Side-chain changes in a nanobody directed at a PIN domain protein

The surface covered by this nanobody lay on a PIN domain-containing protein from Gammaproteobacteria. It comprised a helical stretch near the N-terminus, a second helical region with an adjoining loop, and a loop from later in the chain. Every structure here was a model, so each effect on binding should be read as a prediction and not a measurement.

Target sequence: MIHFDTNALIALPHWARAGHPLVKRVVQGEAAAVCAAVWYEYLLGPLADGESELAHAFLSGRVEPMLEEDAVLGAELFNAAGRRRTLRTDALIAAAAIRAGADFVTLNVTDFQPFVVHGLRLVPASLA

Starting nanobody, 125 residues: QVQLVETGGGLVQAGGSLRLSCAASGRTHGLLVMAWFRQAPGTEREFVALIFIDGTTDYADSVKGRFVISRDNDKNMAYLQMNSLKSEDTAIYYCGASTIDSGGTEREEEDYAYWGQGTQVTVSS

Backbone model:
């Protein structure tokens, strides 16, 4: 199971053309998903016609609901990371990925690093 | 909805250095690609450099080894470090951005949906 952050989902067409290892894992049958908070951020766009449909198809429609337990864990993650305002949404996204037991891919590794000690599994996404 | 503002242009002697910045604002939940183009009088906009959200870069042959593009995704900034400047680098430099994959090389003006106002770079002998 792979969970994508918003910036990774945006990079996806570029990664597909480049033959990125994460795209290969999904094409070979590994489940790919996002939480609803990521999907919301992605849909804010702007997007080209058909772009959201292609992303949704790549995920096989796996847009996971946010649950009460995600709010509880997300608040704990946020508080443990020093209550930095820029991490409010990131903590919630991390909580959903932890609940799913997923490999989490983001281009903003620094912001998610504090959550690793609490069970977040970060995977490298950068090609550079 | 995306706005780009370039800064850092000016007058510099040949062999000198200059650093351009491009600040993106508006709905910027990740710009897939940011780029620098330049335009000298009587010419069309010319590709200079690009950088994707994942840090992948590409350069025009005329600037390879002299110019370095970088970005800060947290601040929605792109930068162009220009070293060993030559008189032929004199131009208005424009920041371009796109939220979507063009399906092409991203080296063409039409591949970019958003543009800044430009900043003048003048290289004197």
């Amino acid at each position: 199971m792979i969970h994508f952050d918003t910036n990774a989902l945006i990079a996806l067409p570029h990664w597909a053309r480049a033959g990125h290892p994460l795209v290969k894992r999904v094409v070979q049958g590994e489940a790919a998903a996002v939480c609803a908070a990521v999907w919301y951020e992605y849909l804010l766009g702007p997007l080209a016609d058909g772009e959201s449909e292609l992303a949704h198809a790549f995920l096989s429609g796996r847009v996971e609901p946010m649950l009460e337990e995600d709010a509880v864990l997300g608040a704990e993650l946020f508080n443990a990371a020093g209550r930095r305002r820029t991490l409010r949404t990131d903590a919630l996204i991390a909580a959903a990925a932890i609940r799913a037991g997923a490999d989490f891919v983001t281009l903003n590794v620094t912001d998610f690093q504090p959550f690793v000690v609490h069970g977040l599994r970060l995977v490298p996404a950068s090609l550079a | 909805q995306v706005q780009l503002v370039e800064t850092g242009g000016g007058l510099v002697q040949a062999g000198g250095s200059l650093r351009l910045s491009c600040a993106a604002s508006g709905r910027t939940h990740g710009l897939l690609v940011m780029a620098w183009f330049r335009q000298a009088p009587g010419t069309e906009r010319e590709f200079v450099a690009l950088i994707f959200i994942d840090g992948t870069t590409d350069y025009a042959d005329s600037v390879k080894g002299r110019f370095v593009i970088s970005r800060d995704n947290d601040k929605n900034m792109a930068y162009l470090q220009m070293n060993s400047l030559k008189s032929e680098d004199t131009a208005i430099y424009y920041c371009g951005a796109s939220t979507i994959d063009s399906g092409g090389t991203e080296r063409e003006e039409e591949d970019y949906a958003y543009w800044g106002q430009g900043t003048q770079v003048t290289v004197s002998s």

Residues were numbered sequentially along each chain, without an antibody numbering scheme. At the start, the binder's CDR1 lay against target Thr6, Ile10 and Glu41, while CDR2 covered Asn7, Ala11, His14, Trp15 and Leu107. CDR3 reached from Pro13 and Arg17 across to the loop carrying Pro46 and Ala48. A script chose the changes, and each candidate was built from and compared with the baseline, meaning the best design up to that point.

The first candidate carried I100S in CDR3, and the modelled interface improved. Binder Ile100 had rested against target Ala48, whereas serine sat against Glu51. A small polar side chain may have suited the neighborhood of that carboxylate better than a branched hydrocarbon did. The hydrogen bond from framework Asp74 to target Asn108 disappeared, but Ser100 entered the baseline even so.

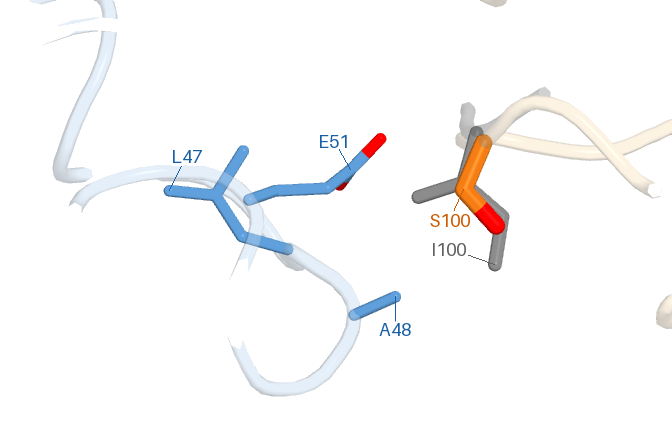
I100S beside target Leu47, Ala48 and Glu51, with the old side chain in gray, the new one in orange and target residues in blue. In every panel, a dashed line is a polar contact in that particular model; only those that persist from model to model count as bonds in the text.

F52Q, in CDR2, was computed to be strongly unfavorable. Binder Phe52 had lain against target His14, and with glutamine in its place the nanobody could not be positioned reliably. There were therefore no new contacts to interpret, although a flexible amide would plausibly be a poor substitute for a flat ring beside an imidazole. Phenylalanine stayed.

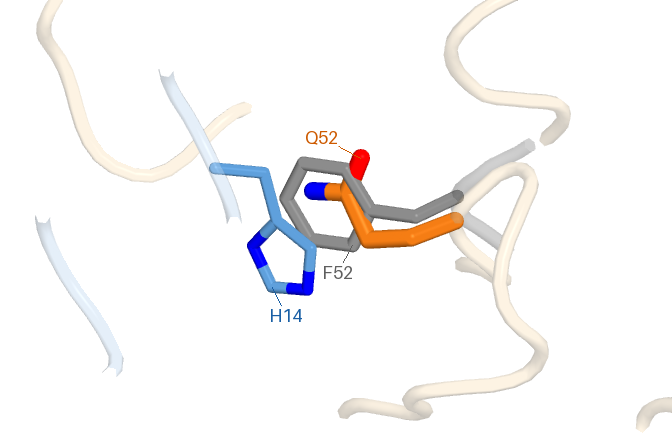
F52Q with target His14.

With L32I in CDR1, the modelled interface deteriorated. Binder Leu32 had made solid contact with target Ile10, but its isomer only grazed Ile10, Ala11 and His14. Binder His29 also lost contact with target Glu41. Since the two side chains are similarly hydrophobic, shape was the likelier cause: isoleucine branches next to the backbone, while leucine carries its bulk farther out. The change was dropped.

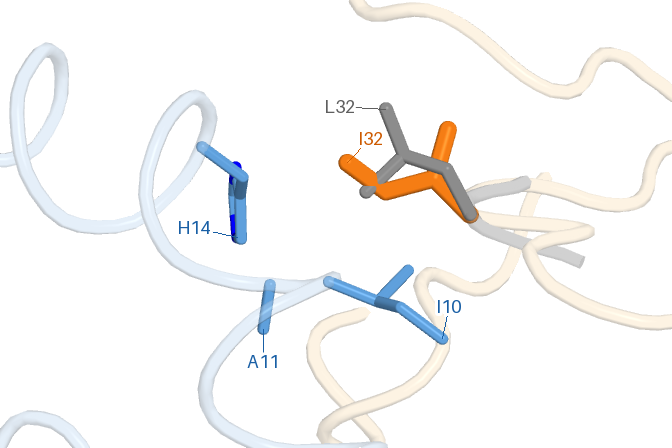
L32I among target Ile10, Ala11 and His14.

R27I, also in CDR1, was expected to enhance affinity. Binder Arg27 had leaned on target Pro46, and isoleucine made only light contact with Gly45 and Pro46. The gain appeared next door, where binder Thr28 settled against target Leu44 and formed a hydrogen bond to the backbone of Gly45. Replacing a long, charged side chain may have let CDR1 sit better against this uncharged stretch. Ile27 joined Ser100 in the baseline.

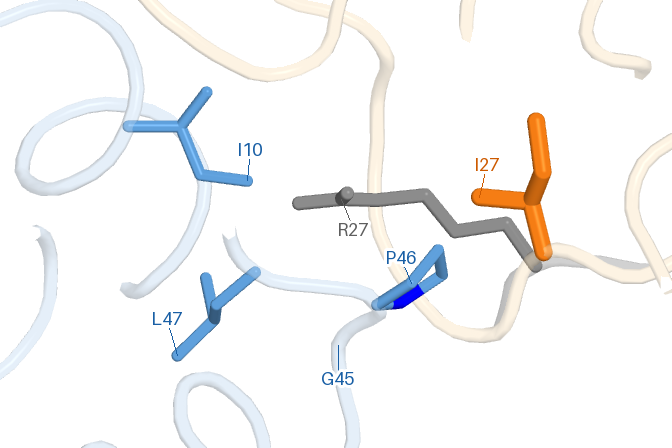
R27I with target Ile10, Gly45, Pro46 and Leu47.

The next candidate combined G30E in CDR1 with F52W in CDR2 and was computed to be unfavorable. Binder Glu30 brushed target Asn7 and Ile10, little more than glycine had done at Ile10, and Trp52 preserved the ring contact with His14. Binder His29 gained a hydrogen bond to the Gly45 backbone, but Thr28 came away from target Leu44 and Thr56 no longer lay against His14. The larger ring may have crowded Thr56, or the new charge may have sat poorly near Ile10. The two effects could not be separated, and neither change was kept.

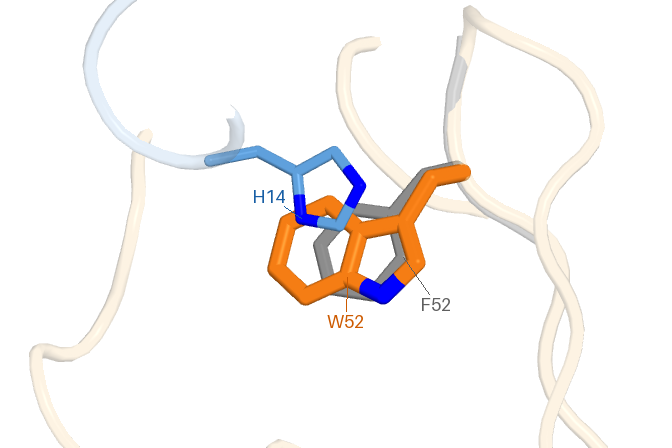
F52W with target His14.

When G26E and L32V were introduced together in CDR1, the modelled interface deteriorated sharply. Binder Gly26 had just reached target Pro46, while glutamate found no consistent partner. Val32 still contacted Ile10, but binder Ile53 lost its own contact with that residue, and Thr56 lost a hydrogen bond to target His14. Valine shares the early branching of isoleucine, which fitted a preference for leucine here, though the loss of a flexible glycine could also have been responsible. The baseline was unchanged.

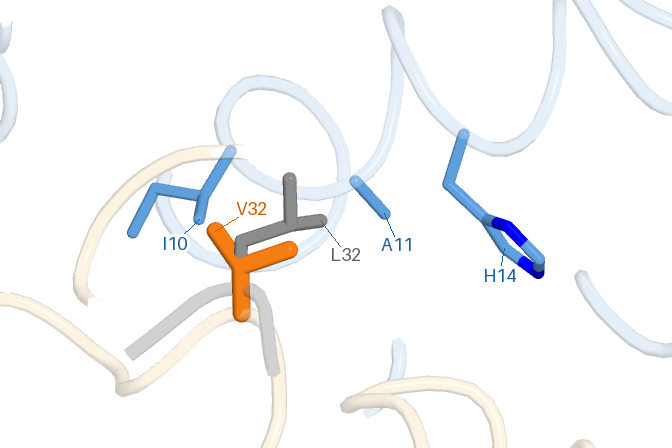
L32V among target Ile10, Ala11 and His14.

T99P and D101G, both in CDR3, were together computed to be favorable. Binder Thr99 had only skimmed target Pro46, Leu47, Ala48 and Glu51, whereas proline nestled against Pro46 and Leu47. Gly101 gave up the aspartate's salt bridge to target Arg17 and kept only a faint contact with Pro13. Elsewhere, binder Leu32 gained target Ala11, while Thr28 left Leu44 and Asp54 lost a hydrogen bond to His14. A rigid, nonpolar ring against a nonpolar loop, with a flexible glycine nearby, may have outweighed these losses. Both changes were carried forward, with no way to divide the credit.

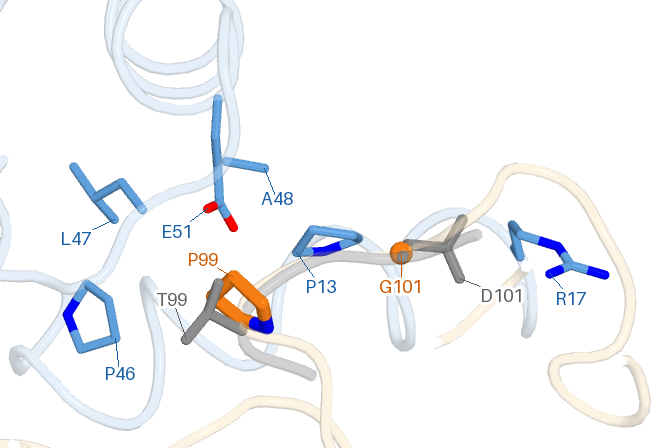
T99P and D101G with target Pro13, Arg17, Pro46, Leu47, Ala48 and Glu51.

S100Y was expected to reduce affinity. Tyrosine spread across target Leu47, Ala48 and Glu51, where serine had met only Glu51, but the contacts of the other loops shifted. Binder His29 exchanged target Thr6 and Glu41 for Ile10 and Gly45, and Ile53 lost Ile10. The bulky ring seemed to have bought local contact at the expense of the overall fit, and serine was retained.

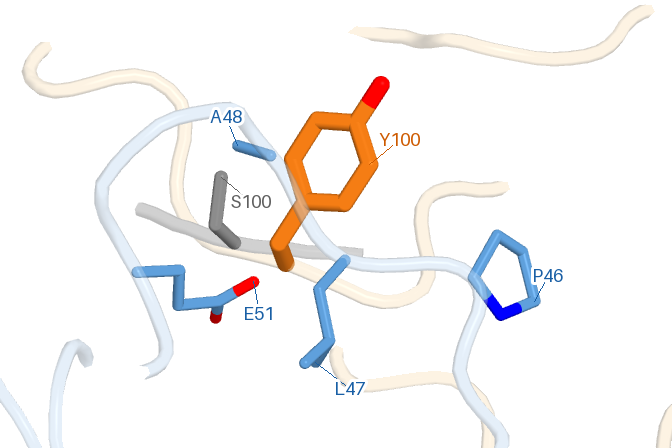
S100Y with target Pro46, Leu47, Ala48 and Glu51.

Pairing S100M with G103W in CDR3 was computed to be highly unfavorable. Binder Met100 contacted target Ala48 instead of Glu51, much as the original isoleucine had. Trp103, for all its size, only brushed Arg17, as glycine had. In CDR1, Thr28 regained target Leu44, and His29 traded Glu41 for Ile10 and Tyr42. Either bulk at position 100 or reduced flexibility at 103 could have contributed, and both changes were discarded.

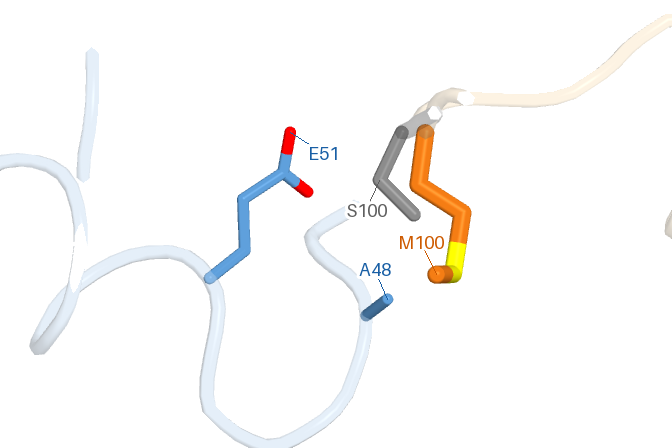
S100M with target Ala48 and Glu51.

T28F in CDR1, together with D54E in CDR2, was expected to reduce affinity substantially. Binder Phe28 lay against target Leu44 but lacked the threonine's hydrogen bond to the Gly45 backbone. Glu54 stayed against Trp15 and Leu107, but its hydrogen bond went to His14 in place of Trp15. Binder Thr56 lost its bond to His14, and Ser100 parted from target Glu51. These polar contacts may have depended on short side chains of the right reach, although neither change was tested alone. Neither was adopted.

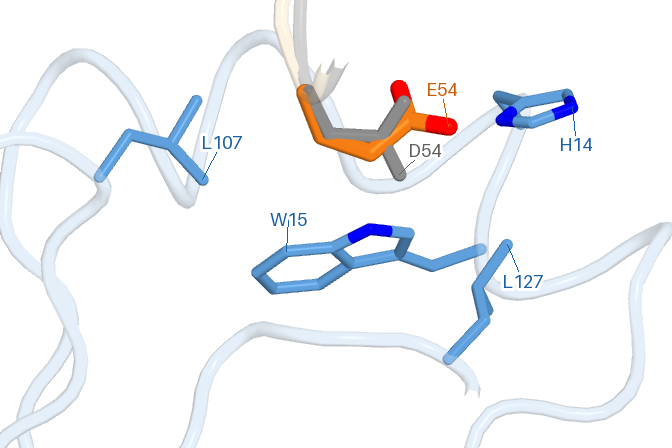
D54E with target His14, Trp15, Leu107 and Leu127.

The modelled interface deteriorated with T56E in CDR2. Binder Thr56 had both hydrogen-bonded to target His14 and fitted closely against it, and glutamate kept only the bond. In CDR1, Thr28 gained target Leu44, while His29 picked up Ile10 and a bond to the Gly45 backbone but lost Glu41. Threonine's compact shape probably mattered alongside its hydroxyl, and it remained in the baseline.

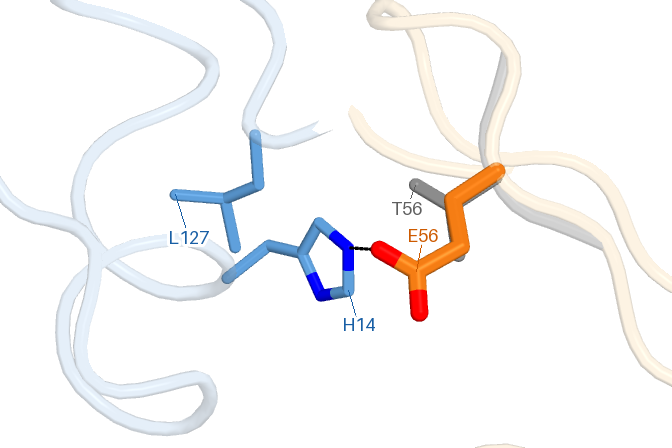
T56E with target His14 and Leu127.

Y114H, at the end of CDR3, was computed to be unfavorable. Binder Tyr114 had made only a glancing contact with target Pro46, and histidine made no lasting one. Binder Pro99 also lost target Leu47, which suggested that the tyrosine helped support CDR3 against this loop. Tyrosine was kept.

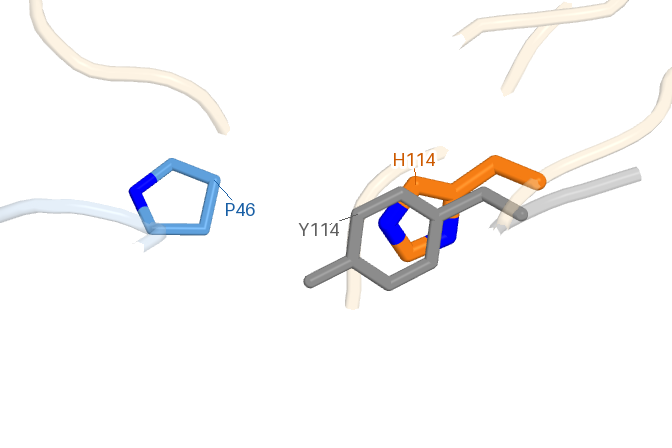
Y114H with target Pro46.

For the candidate with D54Y in CDR2 and P99M in CDR3, the modelled interface deteriorated severely. Binder Asp54 had held target Trp15 and Leu107, with a hydrogen bond to the tryptophan, and Pro99 had covered Pro46 and Leu47. The new complex was too uncertain for contacts to be assigned. Larger side chains had replaced compact ones at separate parts of the interface, and either might have disrupted it. The pair was set aside.

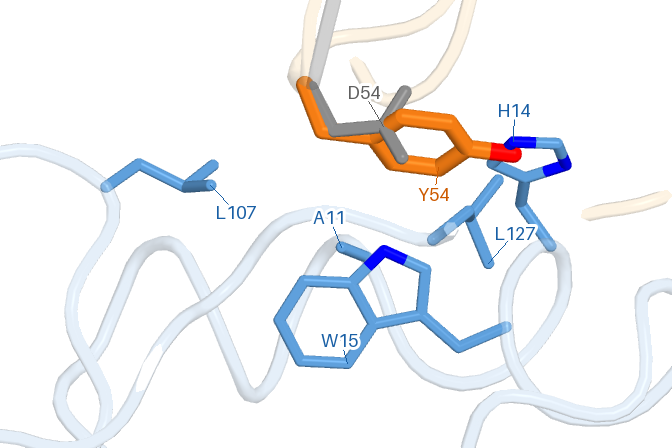
D54Y laid onto the earlier design's pose, with target Ala11, His14, Trp15, Leu107 and Leu127.

G104V in CDR3 was expected to reduce affinity. The backbone of binder Gly104 had formed a hydrogen bond to target Arg17, whereas valine had no stable contact with the target. CDR1 rearranged as it had with T56E, including the loss of the contact between binder His29 and target Glu41. Glycine can adopt backbone angles that valine cannot, and the bond may have required them. Gly104 stayed.

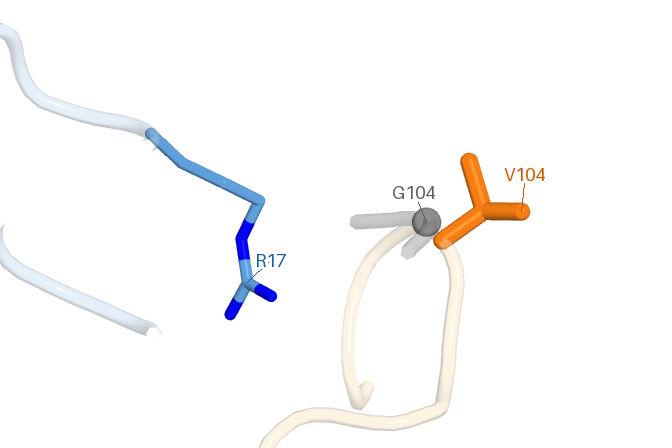
G104V with target Arg17.

G101R, in the same loop, was computed to be markedly unfavorable. Binder Gly101 had lightly touched target Pro13, and the arginine variant gave no trustworthy placement on the target. Aspartate at this position had earlier paired with target Arg17, so a long, positive side chain might have been both crowded and repelled. That remained an inference, and glycine was retained.

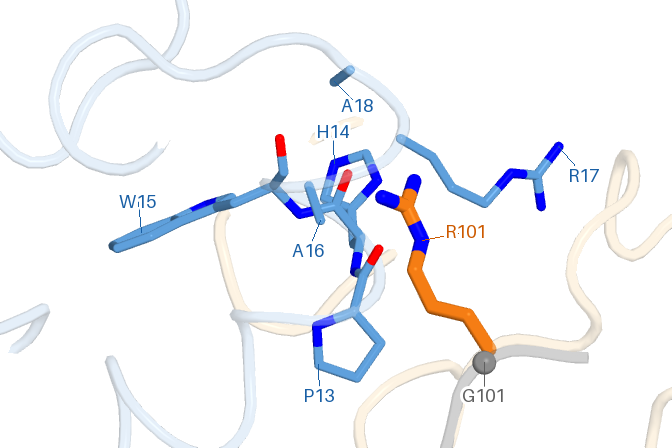
G101R laid onto the earlier design's pose, with target Pro13, His14, Trp15, Ala16, Arg17 and Ala18.

With S100E, the modelled interface deteriorated. Binder Ser100 had sat against target Glu51, while glutamate contacted Ala48 and brought its negative charge close to that of Glu51. Repulsion probably added to the cost of size suggested by the other residues tried here. The change was not kept.

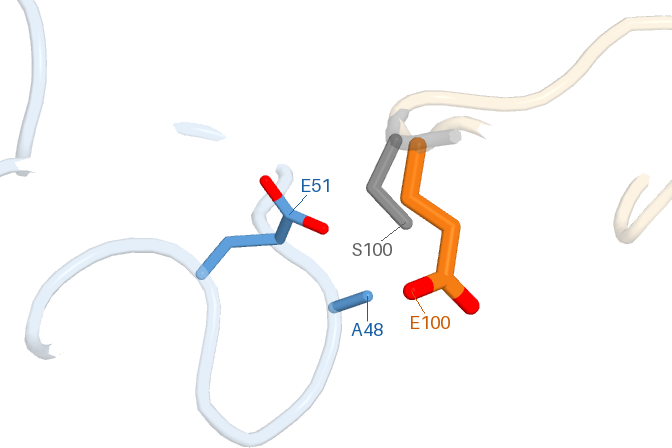
S100E with target Ala48 and Glu51.

The best design overall carried R27I, T99P, I100S and D101G. It was computed to be far more favorable than the start, and its interface was predicted with confidence.

Final sequence: QVQLVETGGGLVQAGGSLRLSCAASGITHGLLVMAWFRQAPGTEREFVALIFIDGTTDYADSVKGRFVISRDNDKNMAYLQMNSLKSEDTAIYYCGASPSGSGGTEREEEDYAYWGQGTQVTVSS

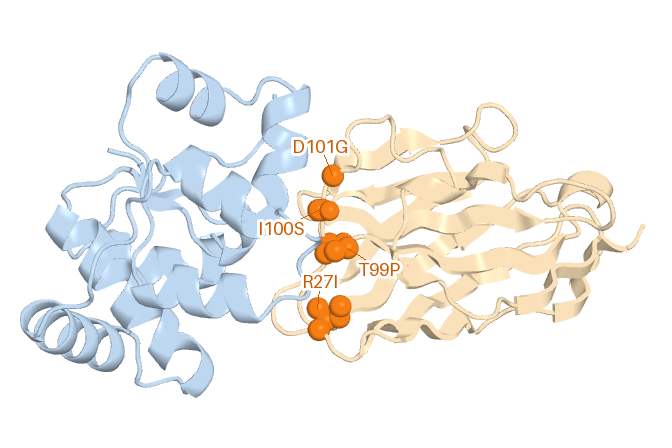
The whole final complex, with the target in pale blue, the binder in pale orange and the side chains that differ from the start as orange spheres.

Along the target's N-terminal helical stretch, the predictions favored nonpolar contact from binder Leu32 and Ile53 over Ile10 and Ala11, with leucine preferred to isoleucine at 32. Binder His29 lay against target Thr6 and Glu41, and several unfavorable candidates lost the Glu41 contact. Target His14 was best served by the ring of Phe52 and the short, hydrogen-bonding Thr56, with binder Asp54 alongside at Trp15 and Leu107. Target Arg17 was held by the backbone of binder Gly104 and a salt bridge from Glu106, while the salt bridge from position 101 could be given up when Gly101 arrived with Pro99.

At the target's Pro46 loop, the predictions favored nonpolar partners in binder Val2, Ile27 and Pro99, with Tyr114 nearby, Thr28 bonded to the Gly45 backbone and a small, neutral serine at 100 beside Glu51. They argued against bulk or negative charge at 100, arginine at 101, valine at 104, glutamine at 52 and glutamate at 56. Throughout, side chains that preserved the fit of the neighboring loops tended to fare better in the models than larger ones that added contact locally.